Mutational analysis of a minibinder against an HTH arsR-type domain-containing protein

The target is an HTH arsR-type domain-containing protein from Candidatus Zambryskibacteria.

Target sequence: MPHVSRRRLNQETFDKIFQKLISVLEYAQRKNKFTSVLEEILTATEKIMLAKRVAIVLLLLGDIPQHRISEALIVSPTTVSKMSLQVEIGKYDSIKNISKKEKIDLEKIIWLLLTAGGVLPPRAGGRYWRGKGFKAFLEN

Starting binder sequence: DLEREAIRFYERTKREDPEFGERYLRMLEEFERWMREMGYSPDSPEGRELYRNFLAIMALLRSLWKKR

Backbone model:
């Protein structure tokens, strides 16, 4: 079975669907609804996964050892290793440029993931922590 | 057991970098207060996992601190 042939067909269809998503998000941005639309189309798990993916990239760009990233964010070592290679080949250069420009505070991001993203206390009953962490992020 | 590891981590980091050691101690106190408020025993399976995750996060934050 030629996996390559199926991959090409799925890729073209995926690209069309993805462009429609981009169009919806661009319209939402112009209407000050970007966050609302994103929250509507993502599950809680998907939001956590996307936040972790960005955090992993930023930590790798900061030369944090892969095992510390895997343990702290509760992500497989294989995922971190794969993403490390992707950083090296330039896949995340847009995020890299943004991180240089915006002076992103990695400590705040890690703290937010722990409280709002369910990595530590929130997973174990953290409605209280989730509220305080999210508020702290918004105010700093 | 993991409580003692948290204390040993504090003693090591305070010796190596007193400023981070003070930051770590405050974070540990907040974490332990939260565990008591939620009813987690440090000796329970859930409590031990929470301590392990806390220590992993502090090690990561220590690494970020060294990059400053």

All structures and binding changes described here are computational predictions, unconfirmed by measurement.

Candidate 1 carries R23I and L61P and scores below the starting design, which remains the reference. In the reference, binder R23 forms a salt bridge with target E107, and binder L61 rests against target E107 and I110. The candidate cannot be placed reliably on the target. Loss of the charge pair and proline distortion of binder helix 3 are both plausible causes.

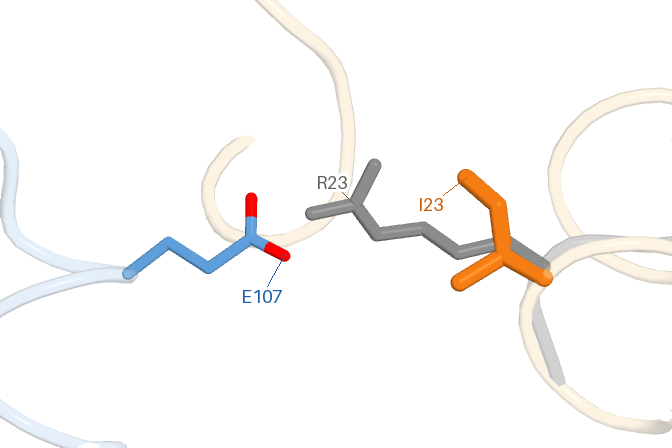
R23I overlaid on the reference pose beside target E107, with the old side chain gray, the new one orange and the target blue. Each close-up shows one of several predicted models, with close polar atoms joined by dashes; the discussion ignores those that don't recur across predictions.

With L61F and L64I, candidate 2 is expected to be a stronger binder and becomes the reference. Binder position 61 exchanges target E107 and I110 for L114, while position 64 keeps target L59 and I64 but loses L106. Binder S63 trades its hydrogen bond to target R68 for contact with target I64. The larger ring may suit this nonpolar surface, although neither mutation is tested alone.

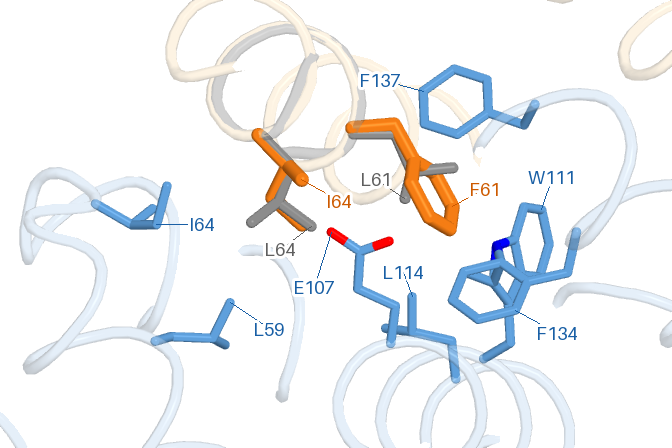
L61F and L64I in the new pose, with the old binder overlaid, near target L59, I64, E107, W111 and L114.

Candidate 3 combines E30D with L60A and is far inferior by the score, so both are discarded. Beforehand, binder E30 touches target W129, and binder L60 sits among target L59, R68 and A72. Afterwards, no dependable binding mode emerges. Alanine probably leaves the leucine's site underfilled, but this pair cannot separate the two effects.

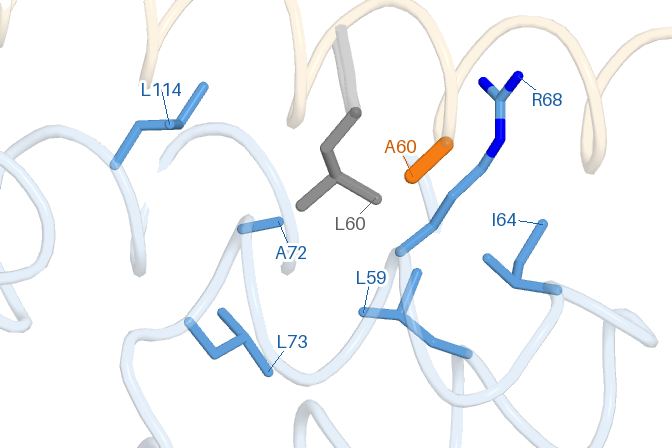
L60A among target L59, I64, R68, A72, L73 and L114.

In candidate 4, R23Y and F31W are introduced, and the modelled interface deteriorates. Binder R23 lies against target F137 and N140, whereas the tyrosine only grazes target E107. Binder position 31 goes from marginal contact with target V119 to packing against W111 and L114, and binder R68 gains a salt bridge to target E107. These gains apparently fail to offset the cost of the pair, and the reference stands.

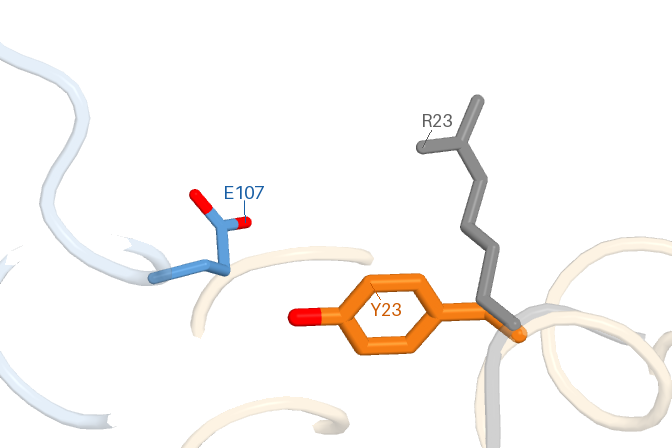
R23Y near target E107, with the old binder overlaid on the new pose.

Candidate 5, bearing A59Q and S63E, scores above the reference and replaces it. Binder Q59 keeps the alanine's contact with target R68 and adds a hydrogen bond to it. Binder position 63 extends its reach from target I64 to P65 and R68 as well. The binder also shifts, bringing its I64 against target I110. Longer polar side chains may suit the area around the target arginine, offering both packing and favorable electrostatics.

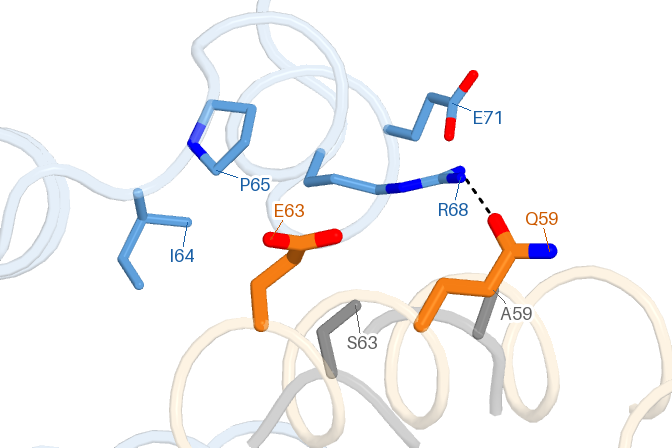
A59Q and S63E beside target I64, P65, R68 and E71.

F61L and E63D give candidate 6, which is expected to be a weaker binder and is not kept. Binder F61 lies against target E107 in the reference, while leucine only skims E107 and F137. Binder D63 forms a salt bridge with target R68 but loses target I64 and P65. The pose moves, and binder R23 loses its salt bridge to target E107. A new charge pair seemingly does not compensate for the losses that accompany two smaller side chains.

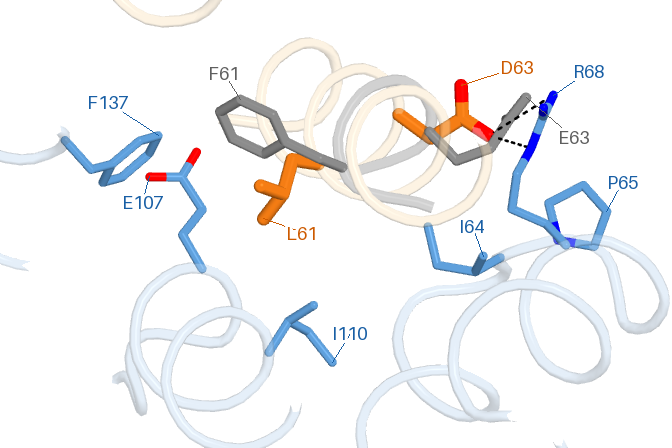
F61L and E63D with target I64, P65, R68, E107, I110 and F137.

Candidate 7 introduces M27Y and Y40F, and the modelled interface improves, so both are carried forward. Binder M27 contacts target F137, whereas Y27 hydrogen-bonds to target E107 and leans on W111. Binder position 40 has no persistent contact in either form. The pose adjusts, bringing binder A56 and I57 to target A72 and binder L60 to target I69. Tyrosine plausibly helps by supplying a ring for the tryptophan and a hydroxyl for the glutamate, though Y40F may contribute indirectly.

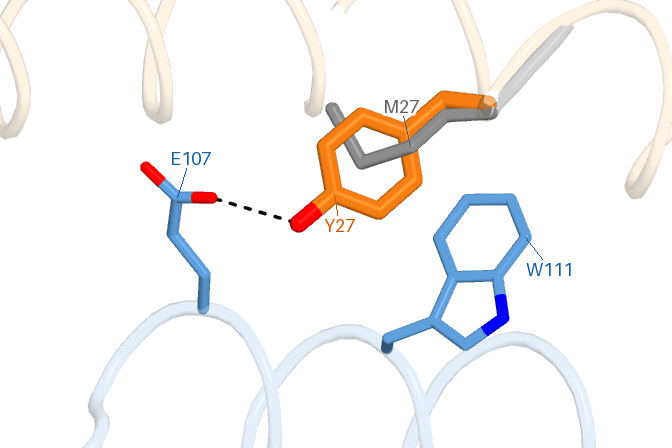
M27Y beside target E107 and W111, with the old binder overlaid on the new pose.

Candidate 8 pairs R23Y with F54L and scores far below the reference, which is retained. Binder position 23 exchanges its salt bridge with target E107 for a hydrogen bond to target W111, and position 54 loses its contact with W111. The hydrogen bond from binder Y27 to target E107 also disappears. Removing both polar links to that glutamate may explain much of the decline.

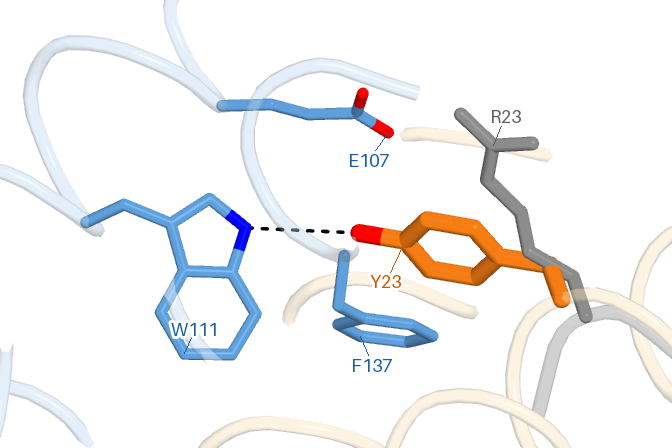
R23Y near target E107, W111 and F137, with the old binder overlaid on the new pose.

With I57V and Q59A, candidate 9 scores about level with the reference and is not adopted. Binder V57 keeps target A72 and L114 and adds I110. Binder A59 still touches target R68 but loses the hydrogen bond. Either that bond matters little or the two mutations offset each other.

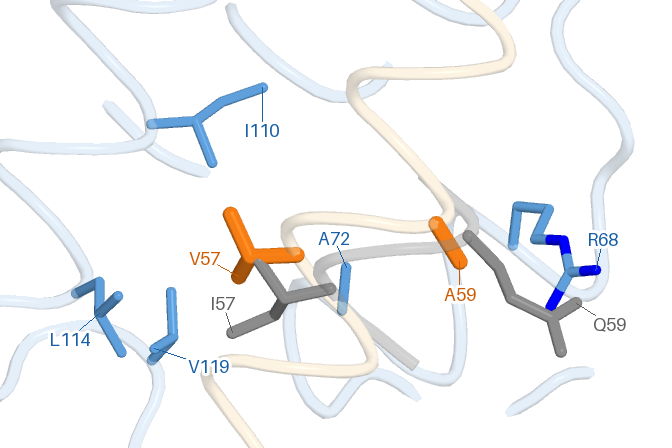
I57V and Q59A with target R68, A72, I110, L114 and V119.

Candidate 10, carrying R12E and E30D, is superior by the score and becomes the reference. Binder position 12 makes no lasting contact before or after, and position 30 gives up a faint contact with target W111. Elsewhere, binder R23 gains packing against target E107 and binder W65 hydrogen-bonds to it, while some helix 3 contacts are lost. Contacts at the mutated sites do not explain the gain. The tolerance of E30D here does suggest that L60A is the damaging mutation in candidate 3.

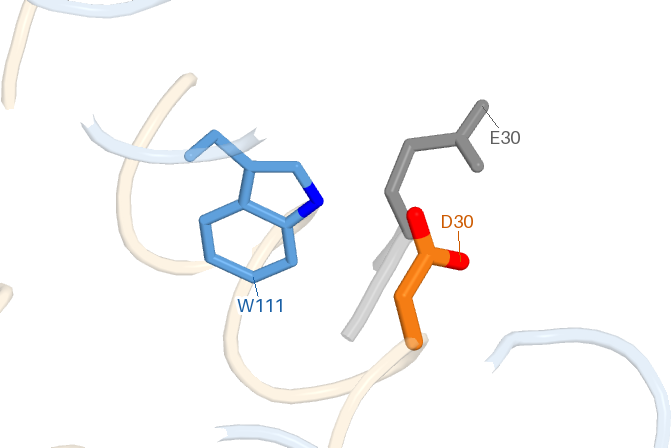
E30D beside target W111.

In candidate 11, L2E accompanies the reversion D30E, and the modelled interface deteriorates. Binder position 2 has no stable contact either way, while E30 now meets target W111. The binder shifts and gains contacts with target L114, T115 and L120, but its R23 and Y27 lose packing against target E107, and its W34 leaves target P121. This rearrangement may be the cost, and the reference is unchanged.

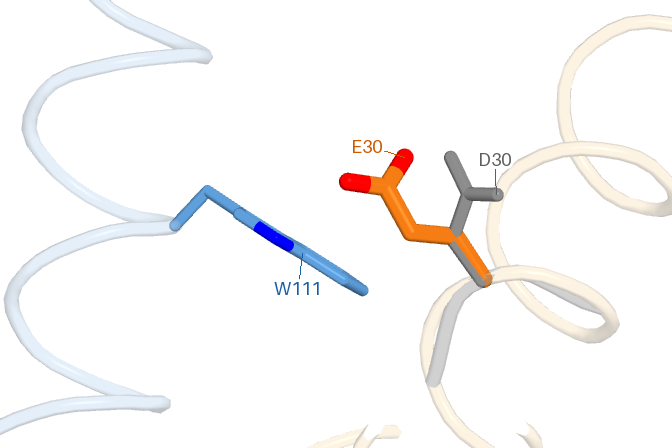
D30E near target W111, with the old binder overlaid on the new pose.

Candidate 12 contains E49Y and I64D and is expected to be a far weaker binder, so neither is retained. In the reference, binder E49 forms a salt bridge with target R130, and binder I64 nestles against target L59 and L106. The candidate's placement is too uncertain to assign contacts. Tyrosine cannot preserve the charge pair, and aspartate is probably costly to bury between leucines.

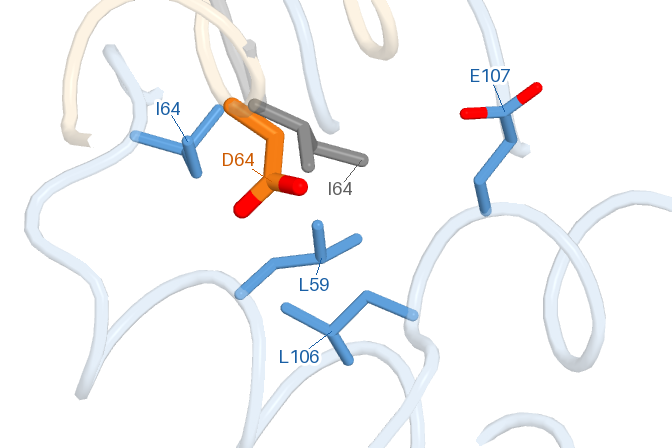
I64D overlaid on the reference pose among target L59, I64, L106 and E107.

K14R and I57V leave candidate 13 essentially tied with the reference, which stays. Binder position 14 makes no consistent contact as either residue, and valine at 57 reaches target L114 and L120 just as isoleucine does. The extra methyl group of isoleucine appears dispensable.

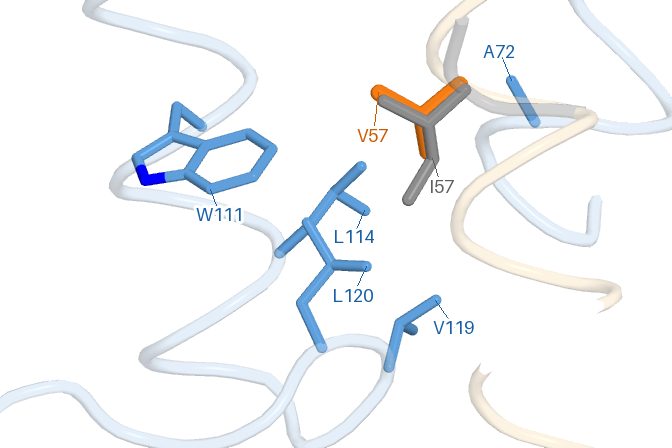
I57V among target A72, W111, L114, V119 and L120.

Candidate 14, with Y27F and N53W, is far inferior by the score and is rejected. Binder F27 keeps target W111 but loses both the hydrogen bond and the packing with E107. Binder N53 touches only target V119, whereas tryptophan also reaches I74, L114 and F137 and hydrogen-bonds to the A72 backbone. The pose shifts, separating binder E49 from target R130 and binder L50 from target W129. The bulky ring may displace the binder despite its added contacts, and the missing hydroxyl may compound the loss.

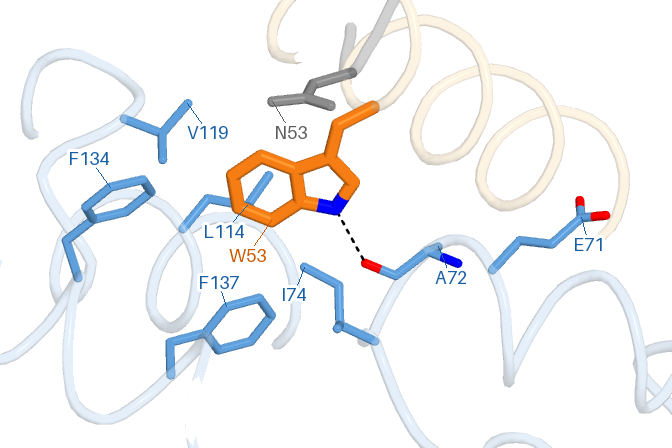
N53W with target E71, A72, I74, L114, V119, F134 and F137.

Candidate 15 combines T13V with I57V and shows no appreciable change in score, leaving the reference in place. Neither residue at binder position 13 engages the target steadily, and V57 preserves the contacts with target L114 and L120. Valine again seems an adequate substitute.

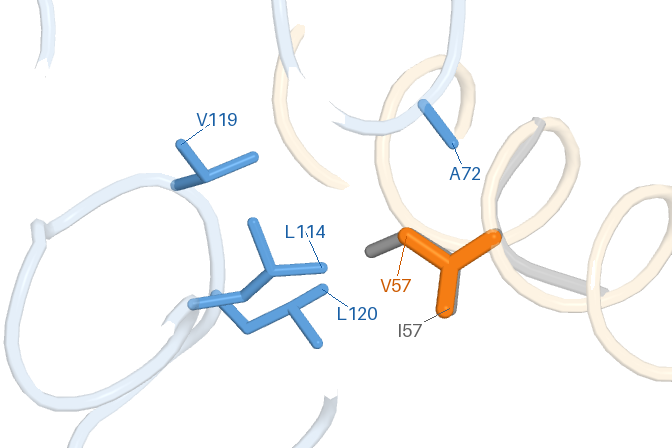
I57V beside target A72, L114, V119 and L120.

Candidate 16 makes the reversions Y27M and Q59A and scores below the reference. Methionine loses target E107 and only brushes W111, and binder W65 also loses its hydrogen bond to E107. Binder position 59 touches target R68 in both forms. Because Q59A belongs to a neutral pair in candidate 9, loss of the tyrosine is the likelier cause. Neither reversion is kept.

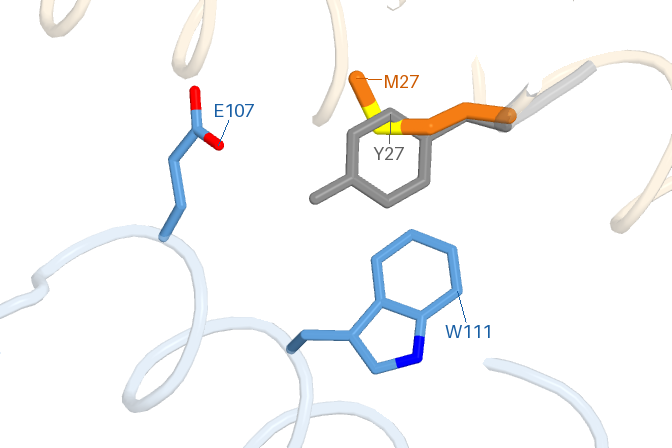
Y27M beside target E107 and W111.

The best design overall is candidate 10, which carries R12E, M27Y, E30D, Y40F, A59Q, L61F, S63E and L64I. It scores far above the starting design, and its interface is predicted with confidence.

Final binder sequence: DLEREAIRFYEETKREDPEFGERYLRYLEDFERWMREMGFSPDSPEGRELYRNFLAIMQLFREIWKKR

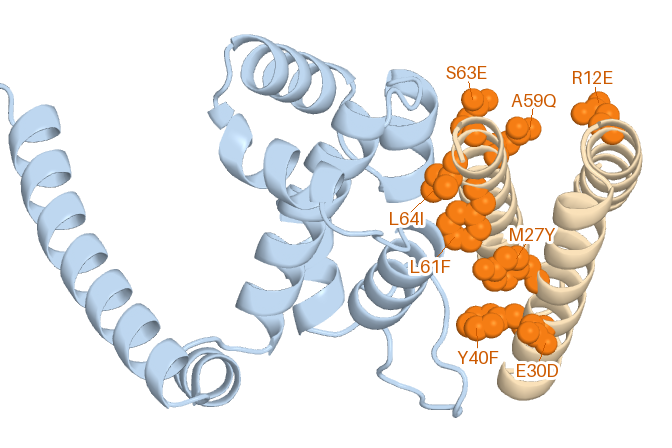
The final complex, with the target pale blue, the binder pale orange and the side chains that differ from the start as orange spheres.

The predictions favor a nonpolar face on binder helix 3, although paired mutations make each position's role an inference. Binder L60 sits among target L59, R68, I69 and A72. Around it, the favored residues are phenylalanine at 61 against target E107, I110 and W111, isoleucine at 64 against target L59 and L106, and isoleucine or valine at 57 against target L114 and L120.

At the polar margins, they favor arginine at binder position 23 and tyrosine at 27 to engage target E107, supported by binder W65. Glutamate is favored at 49 to pair with target R130, and at 63 to reach target I64 and P65, while glutamine at 59 appears optional. Binder W34, M38, F40 and L50 cover the target loop containing P121 and W129. Changes to avoid, by these predictions, are proline at binder position 61, alanine at 60, aspartate at 64, tryptophan at 53 and removal of the polar partners of target E107.